The target is the superoxide reductase-like (SORL) domain of desulfoferrodoxin from Eubacteriales.

Target sequence: MKRVKFYVCPDCGNILTATGGGELHCCGRKLEPLEARPADEDHAMTVQEIEEDWYITFPHPMRKEHFIRFAAYAATDRVLLVRLYPEQGSELRIPQLRGGGKLYLCCSRDGLFEIKL

Starting binder, a 75-residue miniprotein: GIVVRFDDNGDEFEANIVPPRPPSERVPEDFEFTISADSDPTVDVSNDGDRITVTVTADGETRRRVFEVDRAALQ

Computed backbone of the complex, before any changes:
């Protein structure tokens, strides 16, 4: 699978992922891919193995004004994306995929962050 | 989410659209088509609160799908 790109529409909140060389537009504007940065203290991710899943927690708030928009788990052959919503718990559980991968959090204020799994 | 696939002579493009509110029906993968030219696709998404419209343009060809939003699914 080619490298995945992540997009968020600032007008309607659509989340898009793409691989390959296409252009994405939403709400009348061309979207640019988010640039992932290594996770910092405010966007840290704690990953625990539970059975056949990853259990992920993070210290970041989940308030209406400042929350994690989505988590994504990009492995060799697919991307799992989980949209998150304000006022839910700062946690998620996703199945493990073959080949390791990267885990991403997208903050509503500070953009996209990544760690290697 | 709504998946759009495009295969241009071995150069694959795939997009997954995950709206704030899901569509009312399971989204098929029927936007996939093959073009033998070198053009990259353009995917345009609009969301008017009630409907999601996905338009894919590649090499002069356009396909459009409209998906109704399930207002009850999140409420």
């Amino acid at each position: 699978m080619k490298r995945v790109k992540f997009y968020v529409c600032p007008d309607c909140g659509n989340i898009l992922t793409a691989t390959g060389g296409g252009e994405l537009h939403c709400c009348g504007r061309k979207l640019e891919p988010l640039e992932a940065r290594p996770a910092d203290e405010d966007h840290a991710m704690t990953v625990q193995e539970i059975e056949e899943d990853w259990y992920i927690t993070f210290p970041h708030p989940m308030r209406k004004e400042h929350f994690i928009r989505f988590a994504a788990y990009a492995a060799t052959d697919r991307v799992l994306l989980v949209r998150l919503y304000p006022e839910q718990g700062s946690e998620l559980r996703i199945p493990q995929l073959r080949g390791g991968g990267k885990l991403y959090l997208c903050c509503s204020r500070d953009g996209l962050f990544e760690i290697k799994l | 989410g709504i998946v759009v696939r495009f295969d241009d002579n071995g150069d694959e493009f795939e997009a997954n659209i995950v709206p704030p509110r899901p569509p009312s029906e399971r989204v098929p993968e029927d936007f996939e088509f093959t073009i033998s030219a070198d053009s990259d696709p353009t995917v345009d998404v609009s969301n008017d609160g009630d409907r999601i419209t996905v338009t894919v343009t590649a090499d002069g060809e356009t396909r459009r799908r409209v998906f109704e939003v399930d207002r009850a699914a999140l409420q």

All structures and binding effects described here were predicted by computer, and none was measured in a laboratory.

## Candidate 1: F13K + A15F + P41L

If tested, F13K + A15F + P41L was expected to come out level with the starting binder, which remained the working design. On the binder's second strand, F13 had rested against target A18, G20 and G22, whereas lysine lay along T19 and G20. Phenylalanine at 15 reached target A18 and L24, which alanine had only grazed. Leucine at loop position 41 kept the backbone hydrogen bond to target E23 but lost touch with G22. Gains and losses may have cancelled.

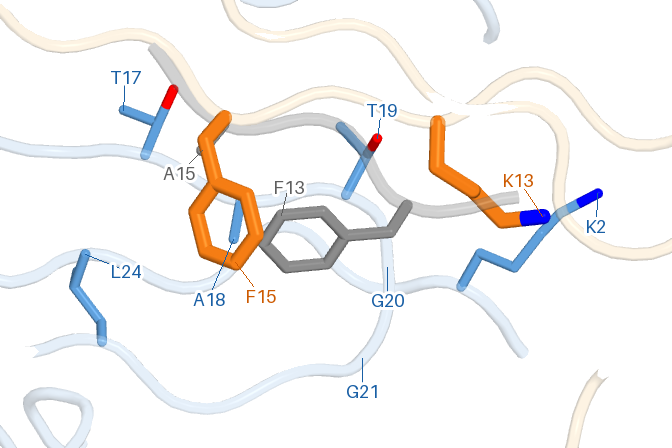
F13K and A15F near target A18, T19, G20 and L24, with old side chains gray, new ones orange and target residues blue. Each close-up shows one of several predicted models, with close polar atoms joined by dashes; only those that persist from model to model count as bonds in the text.

## Candidate 2: D11Y + E12D + V45A

The model suggested that D11Y + E12D + V45A did not affect recognition of the target, and the set was dropped. Binder Y11 gained a hydrogen bond to the backbone of target G21, while position 12 lost its bond to target K2. On the fourth strand, alanine at 45 gave up valine's packing against target C26 but preserved the backbone pairing with H25 and C27, which needs no particular side chain.

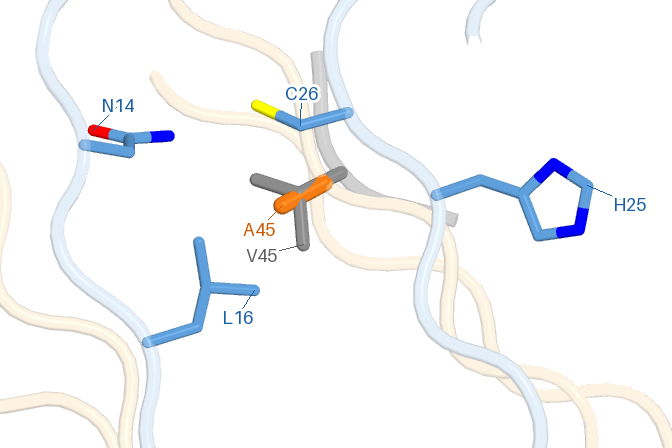
V45A beside target H25 and C26.

## Candidate 3: V18T

For V18T, predicted affinity fell below that of the working design, so valine stayed. At the end of the binder's second strand, V18 had nestled against target I15, L81 and R83. Threonine, similar in shape but with a hydroxyl replacing a methyl, kept the backbone hydrogen bonds but packed only against L81. In this sequence, the lost packing plausibly explained the decline.

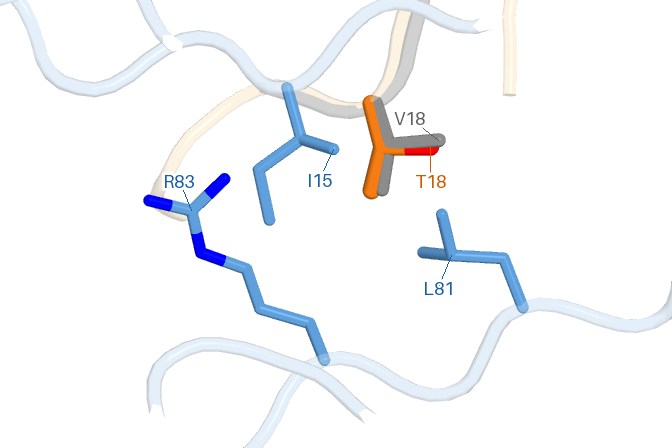
V18T among target I15, L81 and R83.

## Candidate 4: A15V

The sequence containing A15V was predicted to bind more tightly and became the working design. Alanine had scarcely reached the target, whereas valine settled against target L24. Valine branches at its beta carbon and favors strand geometry, so it may have both added hydrophobic contact and steadied the strand. Binder E14 also gained a hydrogen bond to target T19, although binder F13 and D40 lost some packing.

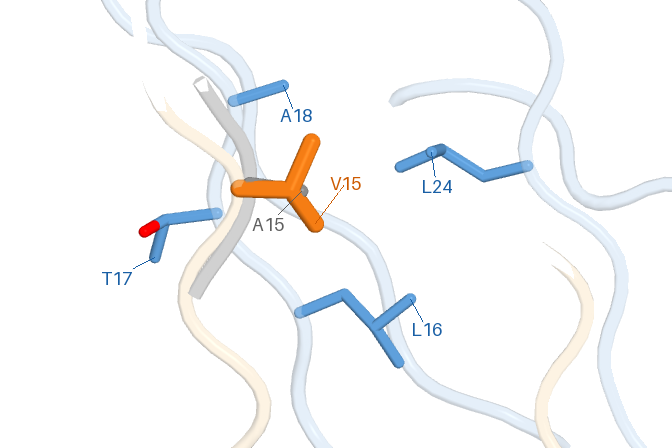
A15V near target L16, T17, A18 and L24.

## Candidate 5: D44S

Set against the working design, D44S was computed to be equivalent and was not kept. Aspartate on the binder's fourth strand had leaned on target H25, which the shorter serine only brushed. Neither that contact nor the negative charge seemed to contribute much.

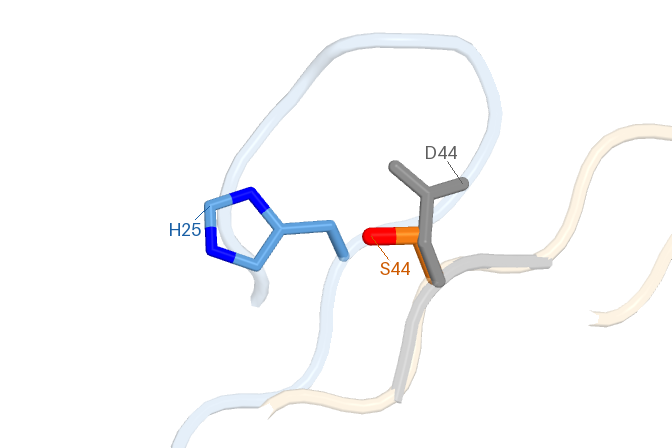
D44S beside target H25.

## Candidate 6: D44L

Assessed for target binding, D44L was predicted to hold as strongly as the working design and was set aside. Leucine lay against target H25 just as aspartate had. With acidic, small polar and hydrophobic residues all faring alike, binder position 44 appeared permissive.

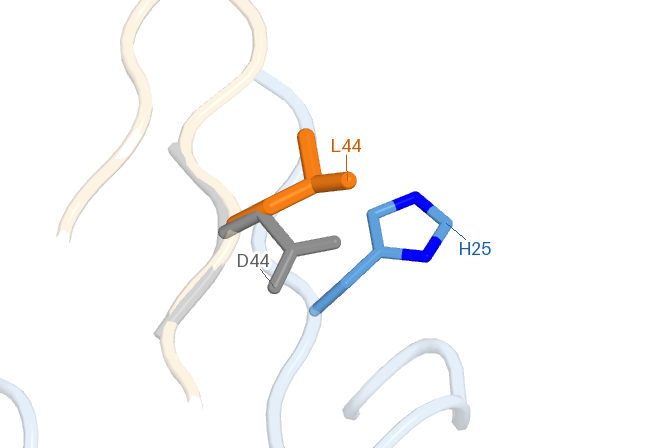
D44L beside target H25.

## Candidate 7: E14M + N16M + P19G

E14M + N16M + P19G was expected to fall far behind the working design in a test, and it went no further. Both methionines maintained the second strand's backbone pairing with target T19 and T17, and glycine kept the backbone bond from position 19 to target R83. Binder P20, however, lost its packing against target R83 and its hydrogen bond to Y85. Exchanging rigid proline for flexible glycine may have loosened this loop, though the methionines could also have contributed.

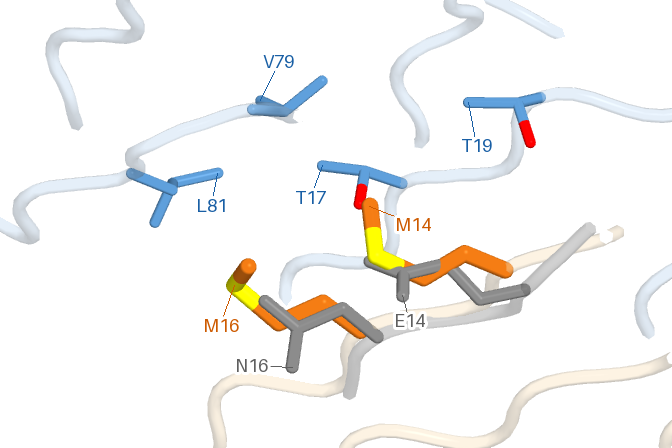
E14M and N16M near target T17, T19, V79 and L81.

## Candidate 8: P19E

The model suggested that P19E greatly hindered recognition, so proline was retained. Glutamate preserved the backbone bond to target R83 but formed no salt bridge with it. As in candidate 7, binder P20 lost its hold on target R83 and Y85. This single substitution supported the inference that the P19 ring, by restricting the backbone, positioned its neighbor.

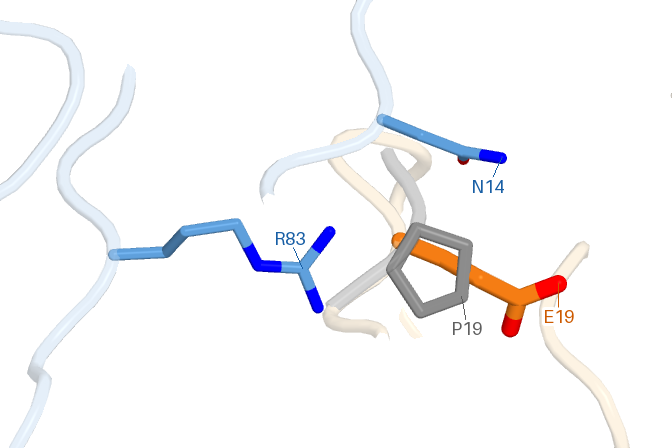
P19E near target N14 and R83.

## Candidate 9: V15L

Predicted affinity for V15L dropped far below that of the working design, and valine stayed. Leucine touched target L16 as well as L24, but binder P20 slipped from target N14 and binder P41 from target G22. Size alone was an unlikely cause, since candidate 1 had accommodated phenylalanine. Leucine's shape, branching farther from the backbone than valine's, may have fitted poorly here.

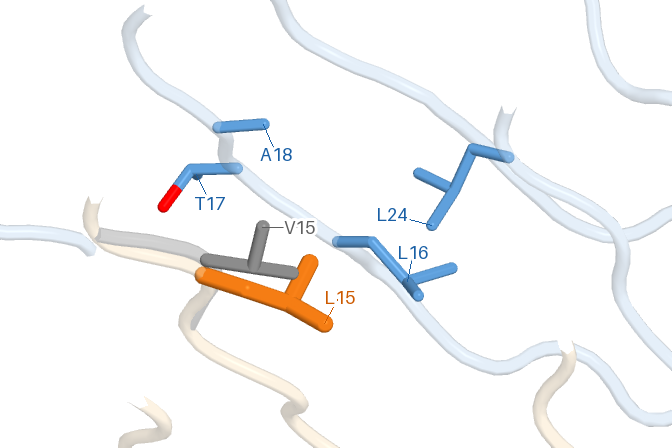
V15L near target L16, T17, A18 and L24.

## Candidate 10: I17R + V18L + D44K

The sequence containing I17R + V18L + D44K was predicted to bind far more loosely and was discarded. The model could not place it reliably on the target, so its contacts could not be read. Binder I17 had rested on target L16, a hydrophobic partner poorly suited to charged arginine, but the three substitutions could not be judged separately.

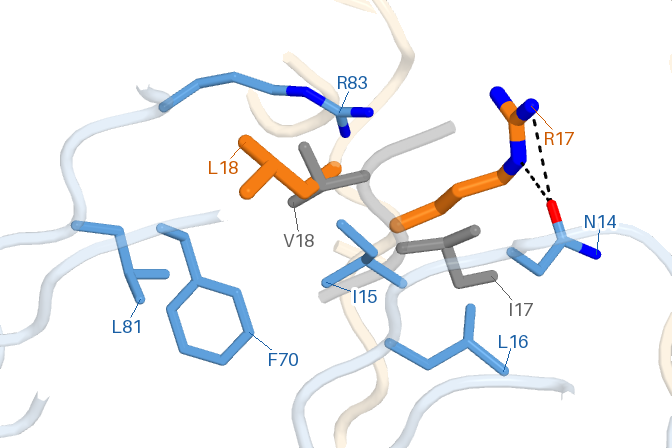
V18L and I17R near target I15, L16, L81 and R83.

## Candidate 11: I17E + P20Q + N47F

Compared with the working design, I17E + P20Q + N47F was computed to be far worse and was rejected. Glutamate at 17 abandoned target L16, and glutamine at 20 lost proline's snug fit against target G13, N14 and R83. Phenylalanine at 47 spread from target C12 onto N14, C26 and C27, but the binder shifted and its E14 no longer paired with target T19. The added aromatic contact apparently could not make up for the disruption along the second strand and its loop.

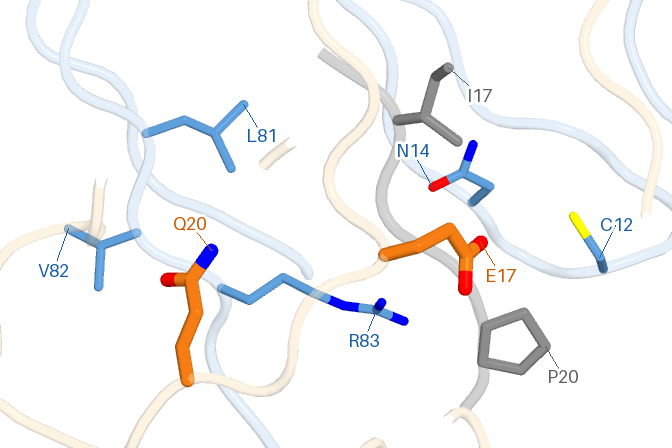
P20Q and I17E near target N14, V82 and R83, with the old binder superposed on the new pose.

## Candidate 12: V18I

When its binding was modelled, V18I held the target as strongly as the working design and was not adopted. In this background, valine packed against target L81. Isoleucine also reached target I15 and kept the backbone bonds, so its extra carbon was accommodated without evident benefit.

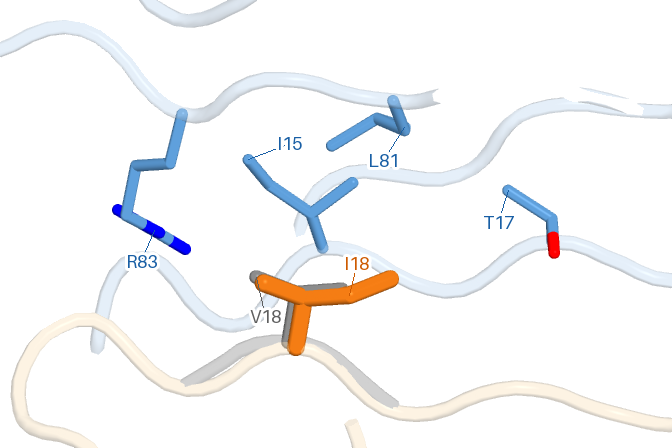
V18I among target I15, L81 and R83.

## Candidate 13: V15I

If tested, V15I was expected to finish level with the working design, which stayed unchanged. Isoleucine kept the contact with target L24 and added A18. It has the same mass as leucine but shares valine's beta branch, which suggested that shape mattered more than bulk at binder position 15.

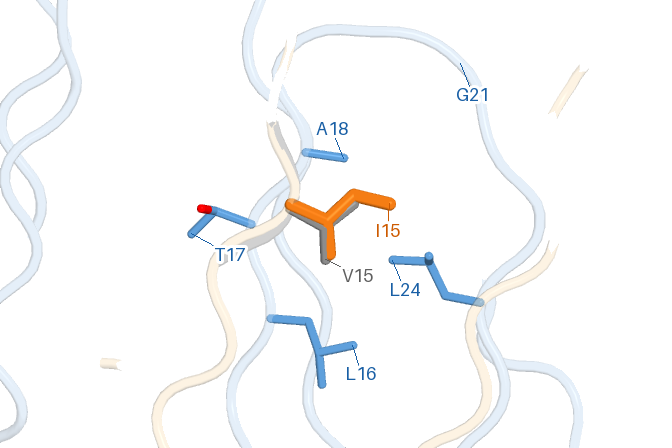
V15I near target L16, A18 and L24.

## Candidate 14: A73D

The model suggested that A73D left recognition unaffected, and it was not carried forward. Neither alanine nor aspartate at this loop position near the binder's C-terminus made lasting contact with the target, so the new charge had little to act on.

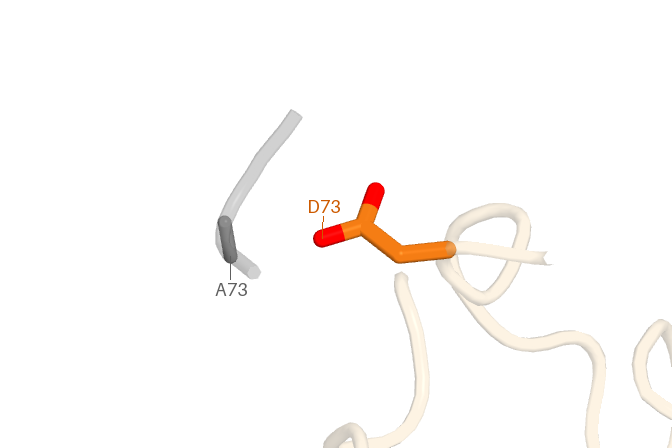
A73D, with the old binder superposed on the new pose and no target residue close enough to draw.

## Candidate 15: P41L

With P41L, predicted affinity stayed at the level of the working design, and proline was kept. Leucine reproduced both the packing against target G22 and the backbone bond to E23, while binder T42 gained contact with target H25. Unlike P19, this loop proline appeared replaceable.

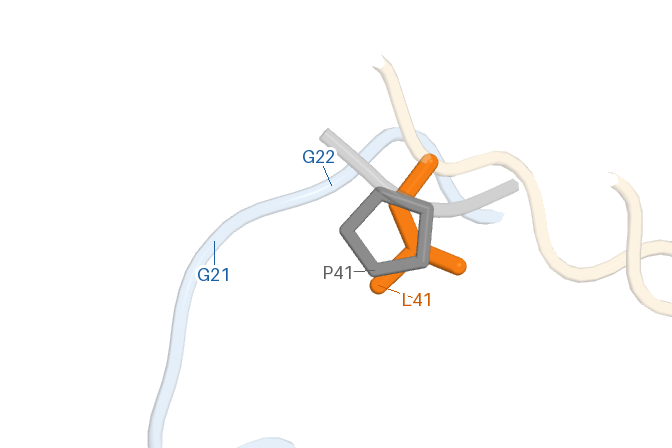
P41L beside target G21 and G22.

## Candidate 16: V15S + V18L + P20D

The sequence containing V15S + V18L + P20D was predicted to bind more loosely and was dropped. Serine traded packing against target L24 for a hydrogen bond to the T17 backbone, while leucine at 18 matched valine's contacts. Aspartate at 20 formed a salt bridge with target R83 and a backbone bond to N14, but lost G13 and Y85. The new polar interactions, which must compete with water, probably did not repay what was lost.

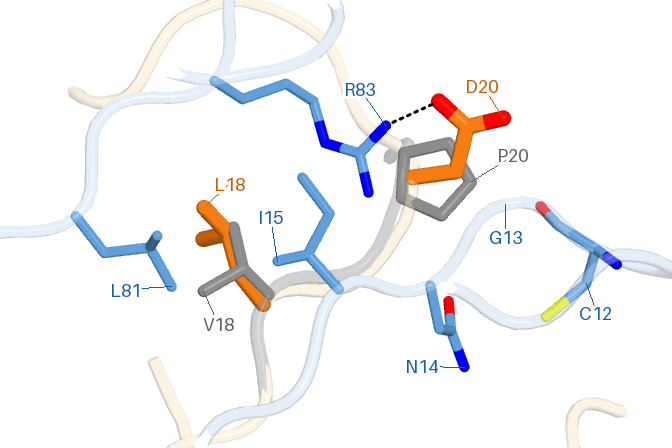
P20D and V18L near target G13, N14, L81 and R83.

## Candidate 17: D8R + V18T + D44S

Set against the working design, D8R + V18T + D44S was computed to be better and replaced it. On the binder's first strand, arginine just reached target G21, where aspartate had made no lasting contact. Threonine at 18 lost the backbone bond to target R83 but packed against both R83 and L81, and serine at 44 only grazed target H25.

These contacts did not clearly explain the gain. Alone, D44S had been neutral, and V18T had been unfavorable before A15V was present. D8R was never tried alone, so the benefit could have come from it or from the combination.

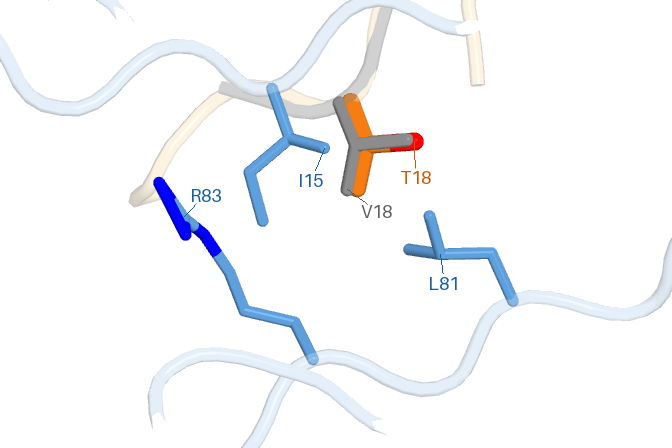
V18T among target I15, L81 and R83.

## Candidate 18: T42L + S44N + N47K

Assessed for target binding, T42L + S44N + N47K was predicted to hold far less strongly than the working design and was rejected. On the fourth strand, T42 had lightly touched target E23 and H25, S44 had brushed H25, and N47 had rested on C12. None of their replacements stayed in contact. Binder V15 also left target L24, and binder P20 left target N14, suggesting a wider disturbance that could not be assigned to one substitution.

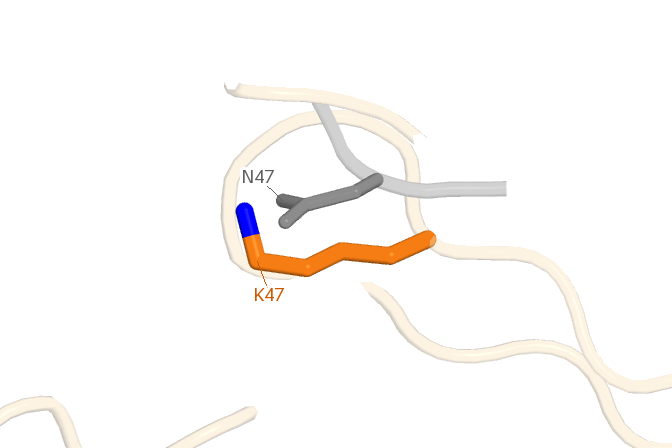
N47K, with the old binder superposed on the new pose and no target residue close enough to draw.

## What the predictions favor

The best design was candidate 17, carrying D8R + A15V + V18T + D44S. It was predicted to bind far better than the starting binder, with a confidently modelled interface.

Final sequence: GIVVRFDRNGDEFEVNITPPRPPSERVPEDFEFTISADSDPTVSVSNDGDRITVTVTADGETRRRVFEVDRAALQ

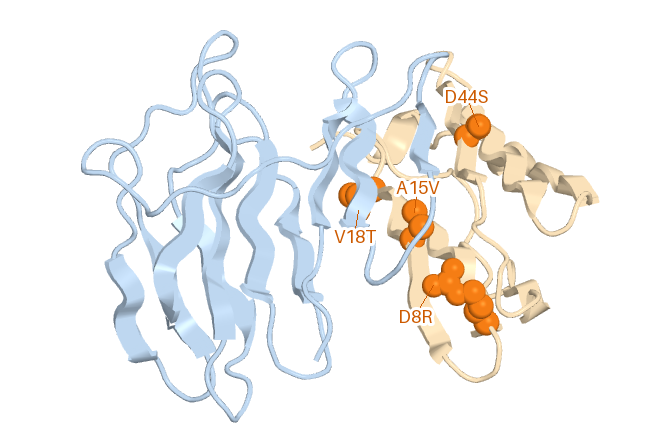
The whole final complex, with the target pale blue, the binder pale orange and side chains that differ from the start shown as orange spheres.

The predictions favored a binder that paired two strands with the target's backbone. Binder positions 14, 16 and 18 bonded to target T19, T17 and I15, while loop position 41 and strand positions 43 and 45 bonded to target E23, H25 and C27.

Among side chains, they favored a beta-branched hydrophobic residue, valine or isoleucine, at binder position 15 against target L24. They also favored keeping P19, apparently to hold P20 against target G13, N14, R83 and Y85. Binder I17 on target L16 and binder N47 on target C12 seemed worth preserving, although they were changed only in combinations. Position 18 accepted valine or isoleucine beside target L81, with threonine depending on context. Positions 41, 44 and 73 tolerated the single substitutions tried.

The changes to avoid were leucine at 15 and replacement of P19 and, less certainly, charge at 17 or polar residues at 15 and 20. Added contacts, even a salt bridge, did not improve predicted binding when the loop carrying P20 lost its fit.